The site on this archaeal DUF2007 domain-containing protein posed a mixed chemical problem. A strand and its neighbouring loops offered backbone groups amid acidic and basic side chains, while a helix near the C-terminus presented methionine, leucine, isoleucine and phenylalanine. A helical minibinder of 93 residues had to meet both kinds of surface at once. All structures here were predicted, and every outcome was computed from their interfaces rather than measured.

Target sequence: MYRVFRLPPSRANALDLLLKDDLVGRQSIVSRDARSLGVAGDGTLVLVEGSDAGVGRAEALLKDIATVLPVSEAETAYGRFRSQDDDAASGMGLIFGV

Starting binder: SAEQAEAVDVLYKAVTQTQYLVRQAGKNLPVAELDARKAELLKKLSDRIDNIFSNLTSPEGIALKDELKNMVIPNMEIFIDIVFGEKRARDNQ

Predicted complex (target, then binder):
């Protein structure tokens, strides 16, 4: 499962709460400025993808810090994250030797 | 194993995220801050890899983590040096 969170510009460092958590830190965590994704609004969008428990704990850690995108907006953002992953693939050969 | 494959997939995403942050730093930071940022990015990626593989405690899982870390970290350093080297060159004009 996945969820997309919006961190306000003043709380962009809250991403560290996810990265250093023992459970959430083992999940897929990707972030982009909303402008970089072409999504309306400001701040940082954070995609957390993995187990139901991991995604649920990410939501709990970010309670009162971030908003959870509604399903239709989250689906749009997820597509934009996936599209940017395709663009980044050109650098993967250097990192993984392919 | 399924657990190893999941960890590798998460590592792929962590590498993609680090490459993005490297490009943003090379675009936005003054040259004086690049050395500190490089060290920070490499340490954060190293710590991220340790966390991603933290539940793989078998000898095979530990060996996989070490193999990937020994490949990814030096190669990311090369990538950072390329991107930050381009920034230094632009600012010397």
């Amino acid at each position: 499962m996945y969820r997309v969170f919006r961190l306000p510009p003043s709380r962009a460092n809250a991403l560290d709460l996810l990265l250093k958590d023992d459970l959430v830190g083992r999940q897929s965590i990707v972030s982009r400025d909303a402008r970089s994704l072409g999504v309306a609004g400001d701040g940082t969008l954070v995609l957390v993808e993995g187990s139901d428990a991991g995604v649920g704990r990410a939501e709990a850690l970010l309670k009162d810090i971030a908003t959870v995108l509604p399903v239709s907006e989250a689906e749009t953002a997820y597509g934009r994250f996936r599209s940017q992953d395709d663009d980044a693939a050109s650098g993967m050969g250097l990192i993984f030797g392919v | 194993s399924a657990e190893q494959a999941e960890a590798v997939d998460v590592l792929y995403k962590a590498v993609t995220q680090t490459q993005y942050l490297v490009r943003q730093a090379g675009k936005n930071l003054p040259v004086a801050e690049l050395d500190a940022r490089k060290a920070e990015l490499l340490k954060k990626l190293s710590d991220r890899i340790d966390n991603i593989f933290s539940n793989l405690t078998s000898p095979e899982g530990i060996a996989l983590k070490d193999e990937l870390k020994n490949m990814v970290i030096p190669n990311m350093e090369i990538f950072i040096d390329i991107v930050f080297g381009e920034k230094r060159a632009r600012d010397n004009q």

Each variant was made from, and compared with, the best design so far, called the parent.

## Variant 1: N51R

Asn51, in the binder's second helix, hydrogen-bonded to the backbone of target Leu19 and Asp21 and lay against Gly25. Mutating it to arginine was predicted to be helpful. Arg51 kept the Gly25 contact, bonded to the Lys20 backbone and formed a salt bridge with Asp22, so its reach and charge probably suited this acidic loop. The variant became the parent.

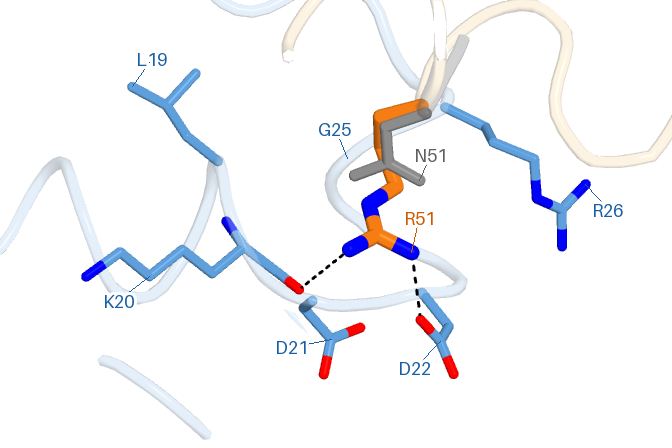
N51R near target Lys20, Asp22 and Gly25, with the old side chain gray, the new one orange and target residues blue. The close-ups each come from a single predicted structure, whose polar contacts are dashed; the description keeps to bonds found in a majority of the models.

## Variant 2: Y12K and K13D

In the binder's first helix, Tyr12 rested on target Met92, while Lys13 paired with Asp85 but sat close to the like-charged Arg82. Predicted affinity was higher with the two mutations, and both were carried forward. Lys12 lay across Met92 and Phe96. Asp13 hydrogen-bonded to Ser28, touched Val30 and formed a salt bridge with Arg82. Turning repulsion into attraction was a plausible cause, though neither mutation was tested alone.

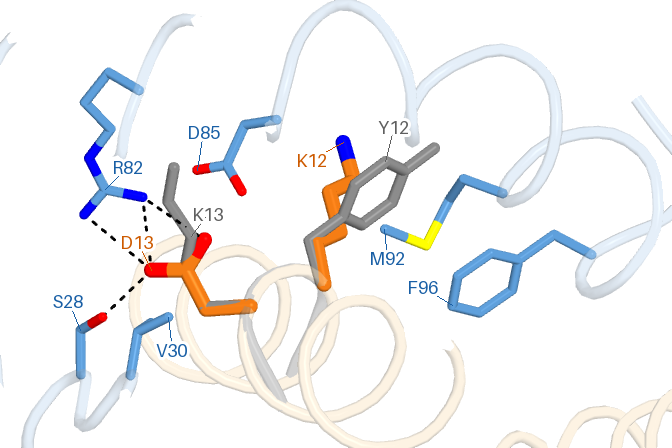
K13D and Y12K with target Ser28, Val30, Arg82, Asp85, Met92 and Phe96.

## Variant 3: Y20D

Tyr20, further along the first helix, leaned on target Arg32. Aspartate here was predicted to be very harmful, and the complex could not be modelled reliably. An opposite charge apparently could not replace a broad ring lying against the arginine.

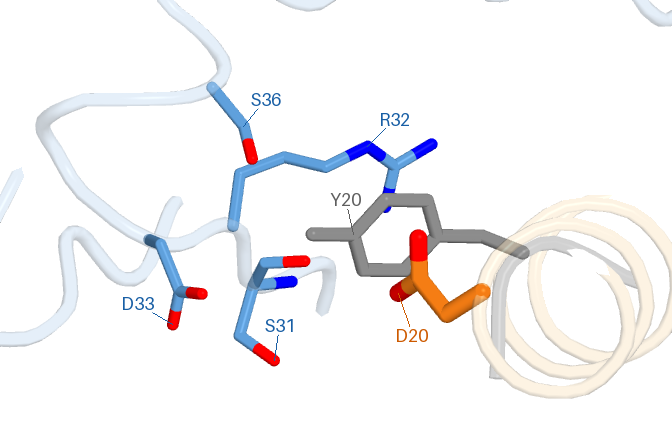
Y20D laid onto the parent's pose, near target Ser31, Arg32, Asp33 and Ser36.

## Variant 4: L11M and Q17F

In the first helix, Leu11 touched target Phe96, and Gln17 lay along Val30 and Ser31, hydrogen-bonding to Arg32 and to both the backbone and side chain of Ser31. The pair gave much lower predicted affinity. Met11 still met Phe96, and Phe17 reached target Leu15 and Leu19, but the hydrogen bonds vanished and the binder shifted. Added nonpolar contact seemed a poor exchange for polar bonds to the strand.

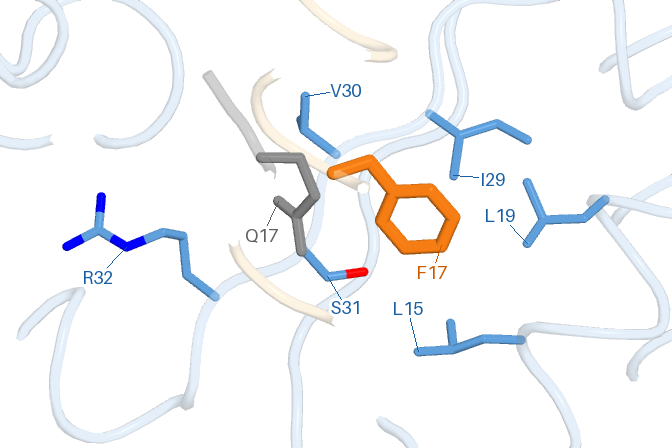
Q17F among target Leu15, Leu19, Val30, Ser31 and Arg32.

## Variant 5: Q17M and N55V

This variant changed the strand-binding Gln17 along with Asn55, a binder loop residue resting on target Arg26. It was predicted to be very harmful, leaving no dependable binding mode. Methionine approximates glutamine's size but lacks its amide, which again suggested a need for hydrogen bonds, although Val55 may have contributed.

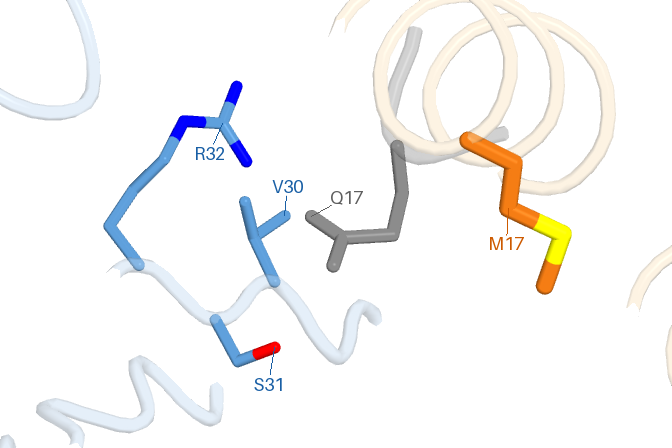
Q17M laid onto the parent's pose, beside target Val30, Ser31 and Arg32.

## Variant 6: V10I and D13M

Val10, in the first helix, sat against target Gln27 and Ser28, and Asp13 engaged Ser28, Val30 and Arg82. With both mutated, predicted affinity fell. Ile10 made the same contacts as valine, whereas Met13 kept only Val30, making the lost salt bridge and hydrogen bond the likelier cause.

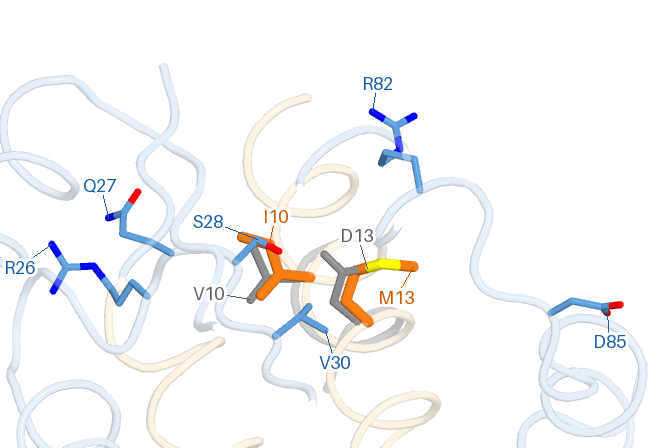
D13M and V10I with target Gln27, Ser28, Val30 and Arg82.

## Variant 7: V10I and D13K

The same Val10 mutation, beside target Gln27 and Ser28, was combined with a return to lysine in place of the Arg82 partner Asp13. This was predicted to be harmful. Lys13 regained its salt bridge with target Asp85, but also its proximity to Arg82, and made no bond to Ser28. That fitted the idea that K13D had contributed to the earlier gain.

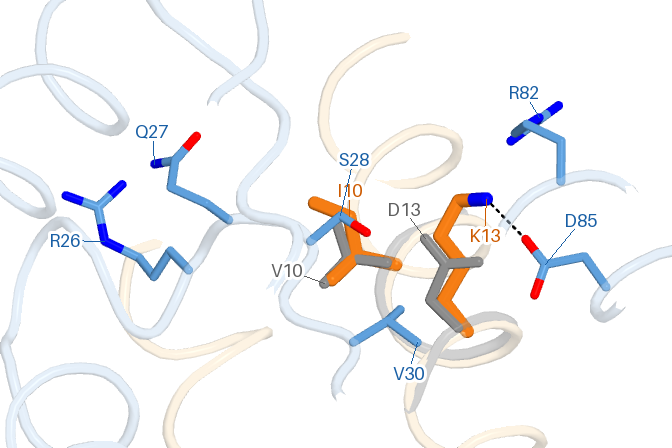
D13K and V10I with target Gln27, Ser28, Arg82 and Asp85.

## Variant 8: V10I and I52F

Here the mutation of Val10, on target Gln27 and Ser28, accompanied one at Ile52, a second-helix residue that only grazed Gly25 and Arg26. Predicted affinity was far lower, and no credible complex emerged. Since Ile10 had been accommodated in the preceding models, suspicion fell on the bulk of Phe52.

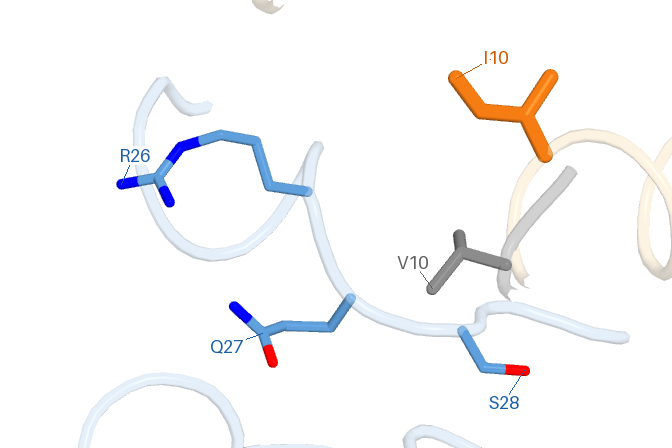
V10I laid onto the parent's pose, near target Arg26, Gln27 and Ser28.

## Variant 9: D13G and N75Q

Asp13 bridged target Ser28 and Arg82, while Asn75, in the binder's third helix, touched Ile95 and hydrogen-bonded to its backbone. The mutations were predicted to be harmful. Gly13 made no lasting contact, and the longer Gln75 touched Ile95 without the bond. Contacts from binder Val15, Gln19 and Met71 also disappeared. Either mutation could have been responsible.

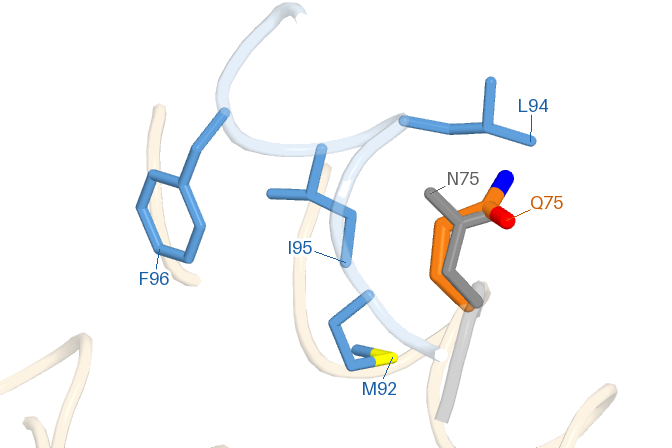
N75Q beside target Leu94, Ile95 and Phe96.

## Variant 10: D13Y and R48Q

Asp13, the partner of target Arg82, was mutated together with second-helix Arg48, which lay on target Leu19 and bonded to the backbone of Gly25 and Gln27. Predicted affinity dropped sharply, and the binder could not be placed with confidence. Tyrosine removed the charge and glutamine shortened the reach, so two polar anchors were probably disturbed together.

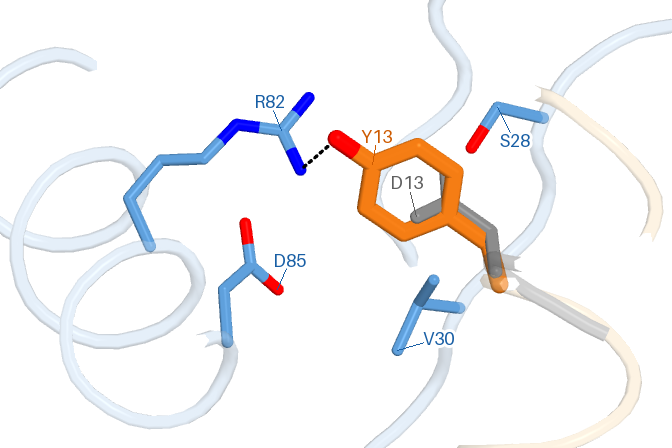
D13Y with target Ser28, Val30, Arg82 and Asp85.

## Variant 11: K12R

Binder Lys12 lay across target Met92 and Phe96. Arginine was predicted to be harmless but no improvement, so lysine stayed. Arg12 touched only Met92, suggesting that the Phe96 contact from this position was dispensable.

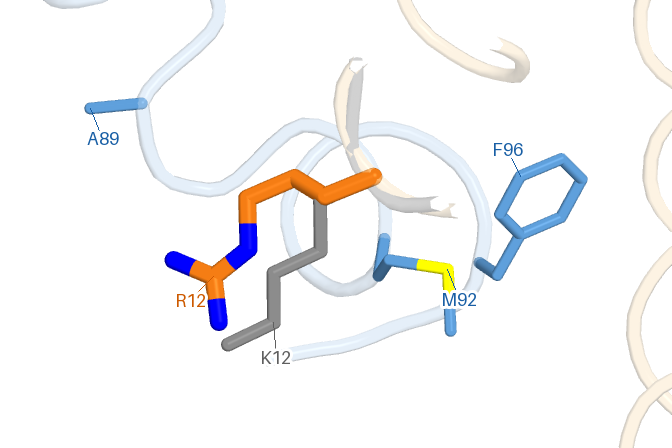
K12R near target Ala89, Met92 and Phe96.

## Variant 12: D13E

Asp13, bonded to target Ser28 and Arg82, was lengthened by one methylene. Even this conservative mutation was predicted to be harmful. Glu13 kept both bonds but came close to target Asp85. The shorter acid probably reached Arg82 while staying clear of that like charge.

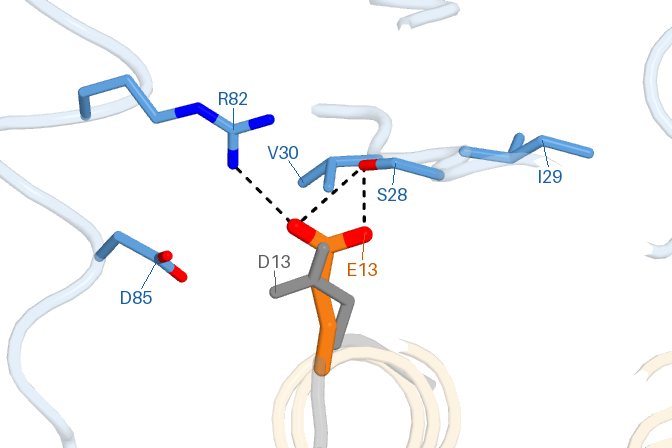
D13E among target Ser28, Val30, Arg82 and Asp85.

## Variant 13: V10T and K12W

Val10 contacted target Gln27 and Ser28, and Lys12 contacted Met92 and Phe96. The double mutant had lower predicted affinity. Thr10 lost Ser28, and although Trp12 kept lysine's partners, binder Leu11 and Val15 lost Phe96 and Ile95, respectively. The large indole may have displaced its neighbours, but its effect could not be separated from that of threonine.

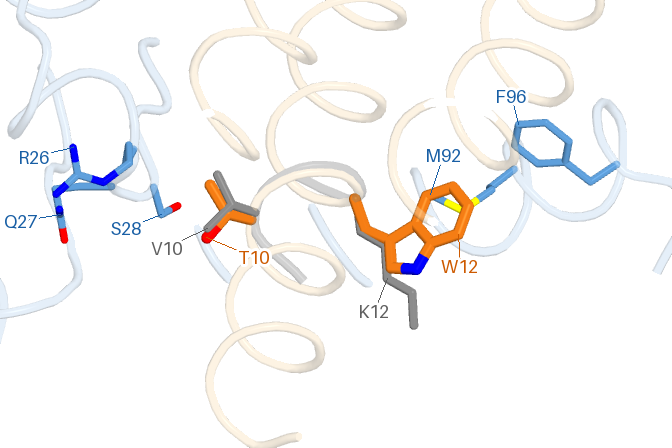
V10T and K12W with target Gln27, Ser28, Met92 and Phe96.

## Variant 14: I52Y and L68W

Ile52 brushed target Gly25 and Arg26, and third-helix Leu68 scarcely reached Phe96. Enlarging both was predicted to be very harmful, with no trustworthy pose. Their slight target contacts did not explain this; the rings may have disrupted the binder's own packing, as Phe52 might have done.

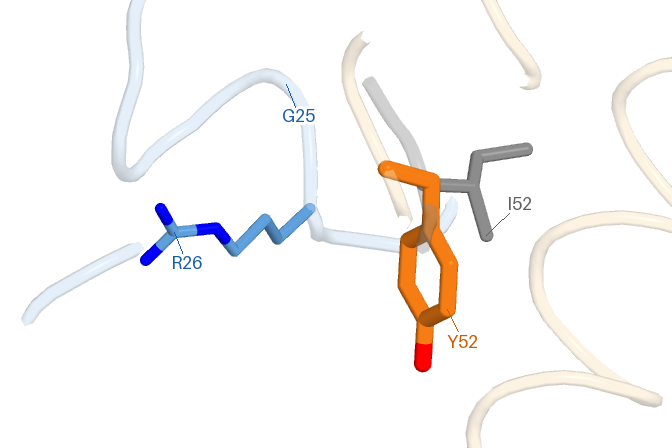
I52Y beside target Gly25 and Arg26.

## Variant 15: Y20W and L68F

Tyr20 rested on target Arg32, and Leu68 sat at the fringe of Phe96. Predicted affinity was essentially unchanged by the two mutations, and the parent was retained. Trp20 covered Ser31, Arg32 and Thr44, and Phe68 settled against Phe96, while binder Thr16 lost target Ala88. Position 20 seemed to accept another aromatic ring, though the extra contact brought no net gain.

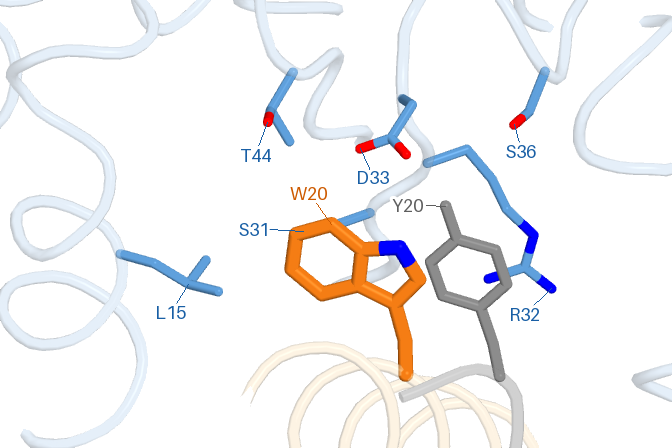
Y20W near target Ser31, Arg32, Ser36 and Thr44.

## Variant 16: R51F and F79G

In the parent's model, Arg51 bonded to the target's Lys20 backbone and touched Gly25, while third-helix Phe79 lightly met Ile95. These mutations gave far lower predicted affinity. Phe51 lay on Asp22 and Gly25 and bonded to Arg26 through its backbone, but the Lys20 bond was gone. Binder Lys12 and Val15 also lost their hold on Met92, and Val15 on Ile95. Both the missing charge and a third helix weakened by glycine were plausible causes.

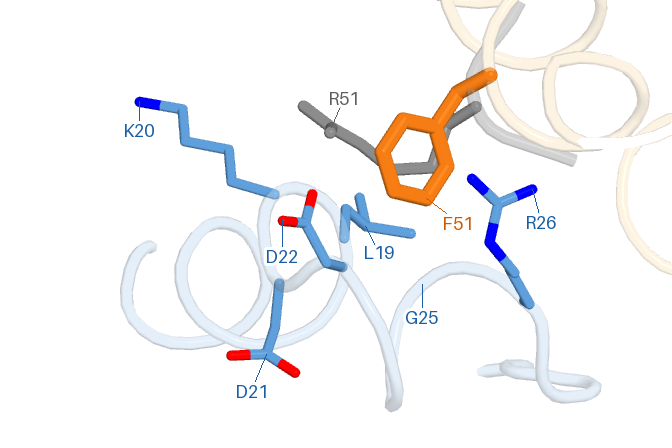
R51F with target Lys20, Asp22, Gly25 and Arg26.

## Variant 17: Q19L and R23Q

In the first helix, Gln19 touched target Gly91 and bonded to its backbone, whereas Arg23 had no consistent partner. The pair was predicted to be helpful and was carried forward. Binder Leu19 gave up the hydrogen bond but covered Gly91 and Ile95, and Gln23 just reached Asp87. Leucine probably suited this nonpolar helix face, though the credit could not be divided.

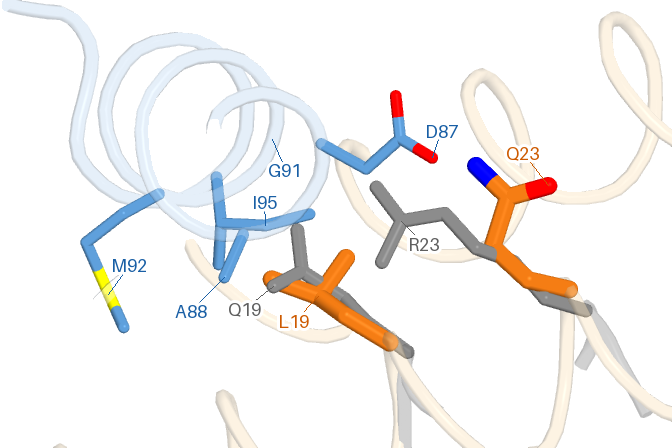
Q19L and R23Q with target Asp87, Gly91 and Ile95.

## Variant 18: I52T and M71R

Ile52 skimmed target Gly25 and Arg26, and third-helix Met71 rested on Phe96. Mutating both lowered predicted affinity. Thr52 and Arg71 kept the same partners, so the contacts offered little explanation. A charge beside the hydrophobic patch, or poorer packing within the binder, may have been the cost.

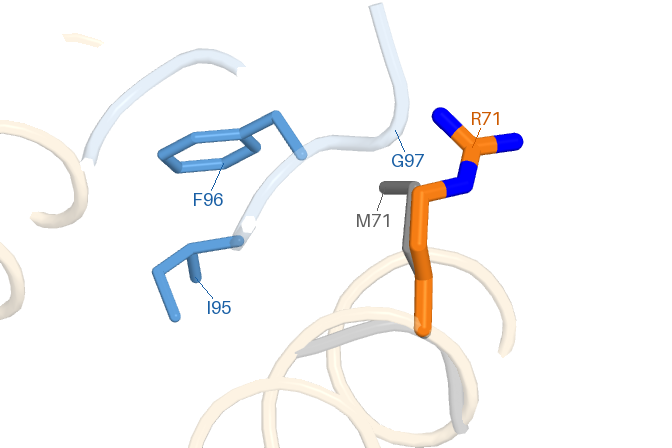
M71R near target Ile95, Phe96 and Gly97.

## Variant 19: V10R and Q17S

Val10 sat on target Gln27 and Ser28, and Gln17 touched Val30 and bonded to Ser31. The combination was predicted to be very harmful, and the model did not settle on a reliable complex. Serine was probably too short to replace glutamine's bonds, and arginine may have crowded the strand.

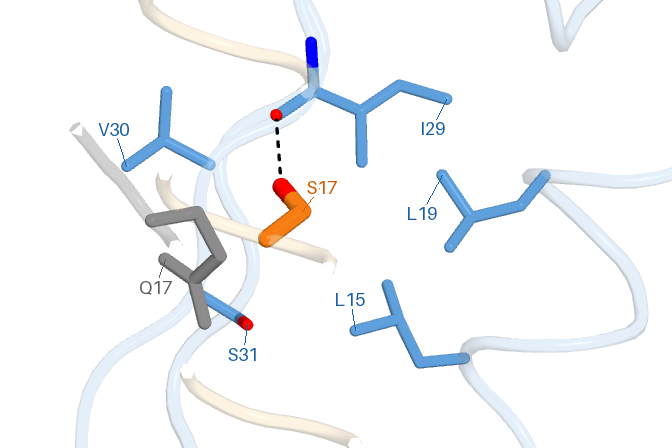
Q17S laid onto the parent's pose, near target Ile29, Val30 and Ser31.

## What the predictions favored

The best design was variant 17, carrying Y12K, K13D, Q19L, R23Q and N51R. Its interface was modelled with confidence, and its predicted affinity was far higher than that of the starting binder.

Final binder: SAEQAEAVDVLKDAVTQTLYLVQQAGKNLPVAELDARKAELLKKLSDRIDRIFSNLTSPEGIALKDELKNMVIPNMEIFIDIVFGEKRARDNQ

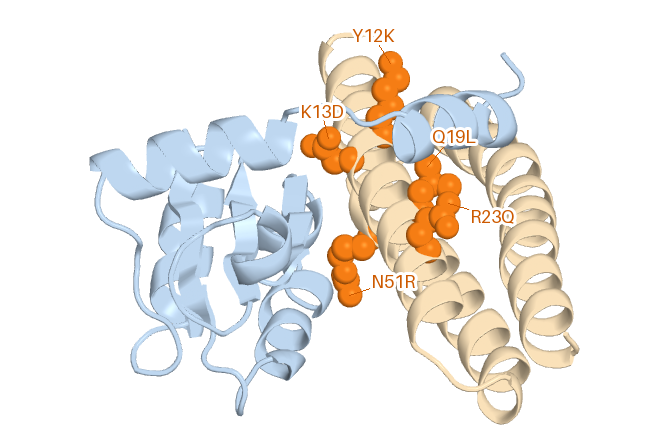
The final complex, with the target pale blue, the binder pale orange and side chains that differ from the start as orange spheres.

Along the target's strand and loops, the predictions favored polar groups of the right length: binder Asp13 for Ser28 and Arg82, Gln17 for Ser31, and Arg48 and Arg51 for backbone groups around the acidic loop. Position 20 suited an aromatic ring against Arg32, and Val10 fitted beside Gln27 and Ser28. Against target Gly91, Met92, Leu94, Ile95 and Phe96, they favored a nonpolar surface built from binder Leu11, Val15, Leu19, Met71, Val72, Met76 and Phe79, with Asn75 bonding to the backbone. Position 12 accepted lysine or arginine. Several of these residues were never varied, or changed only in pairs, so their individual importance remained an inference.

The predictions argued against a longer acid at binder position 13 or aspartate at 20. With less certainty, they also argued against a basic or neutral residue at 13, replacing Gln17 or Ile52, and stripping Arg48 or Arg51 of its charge.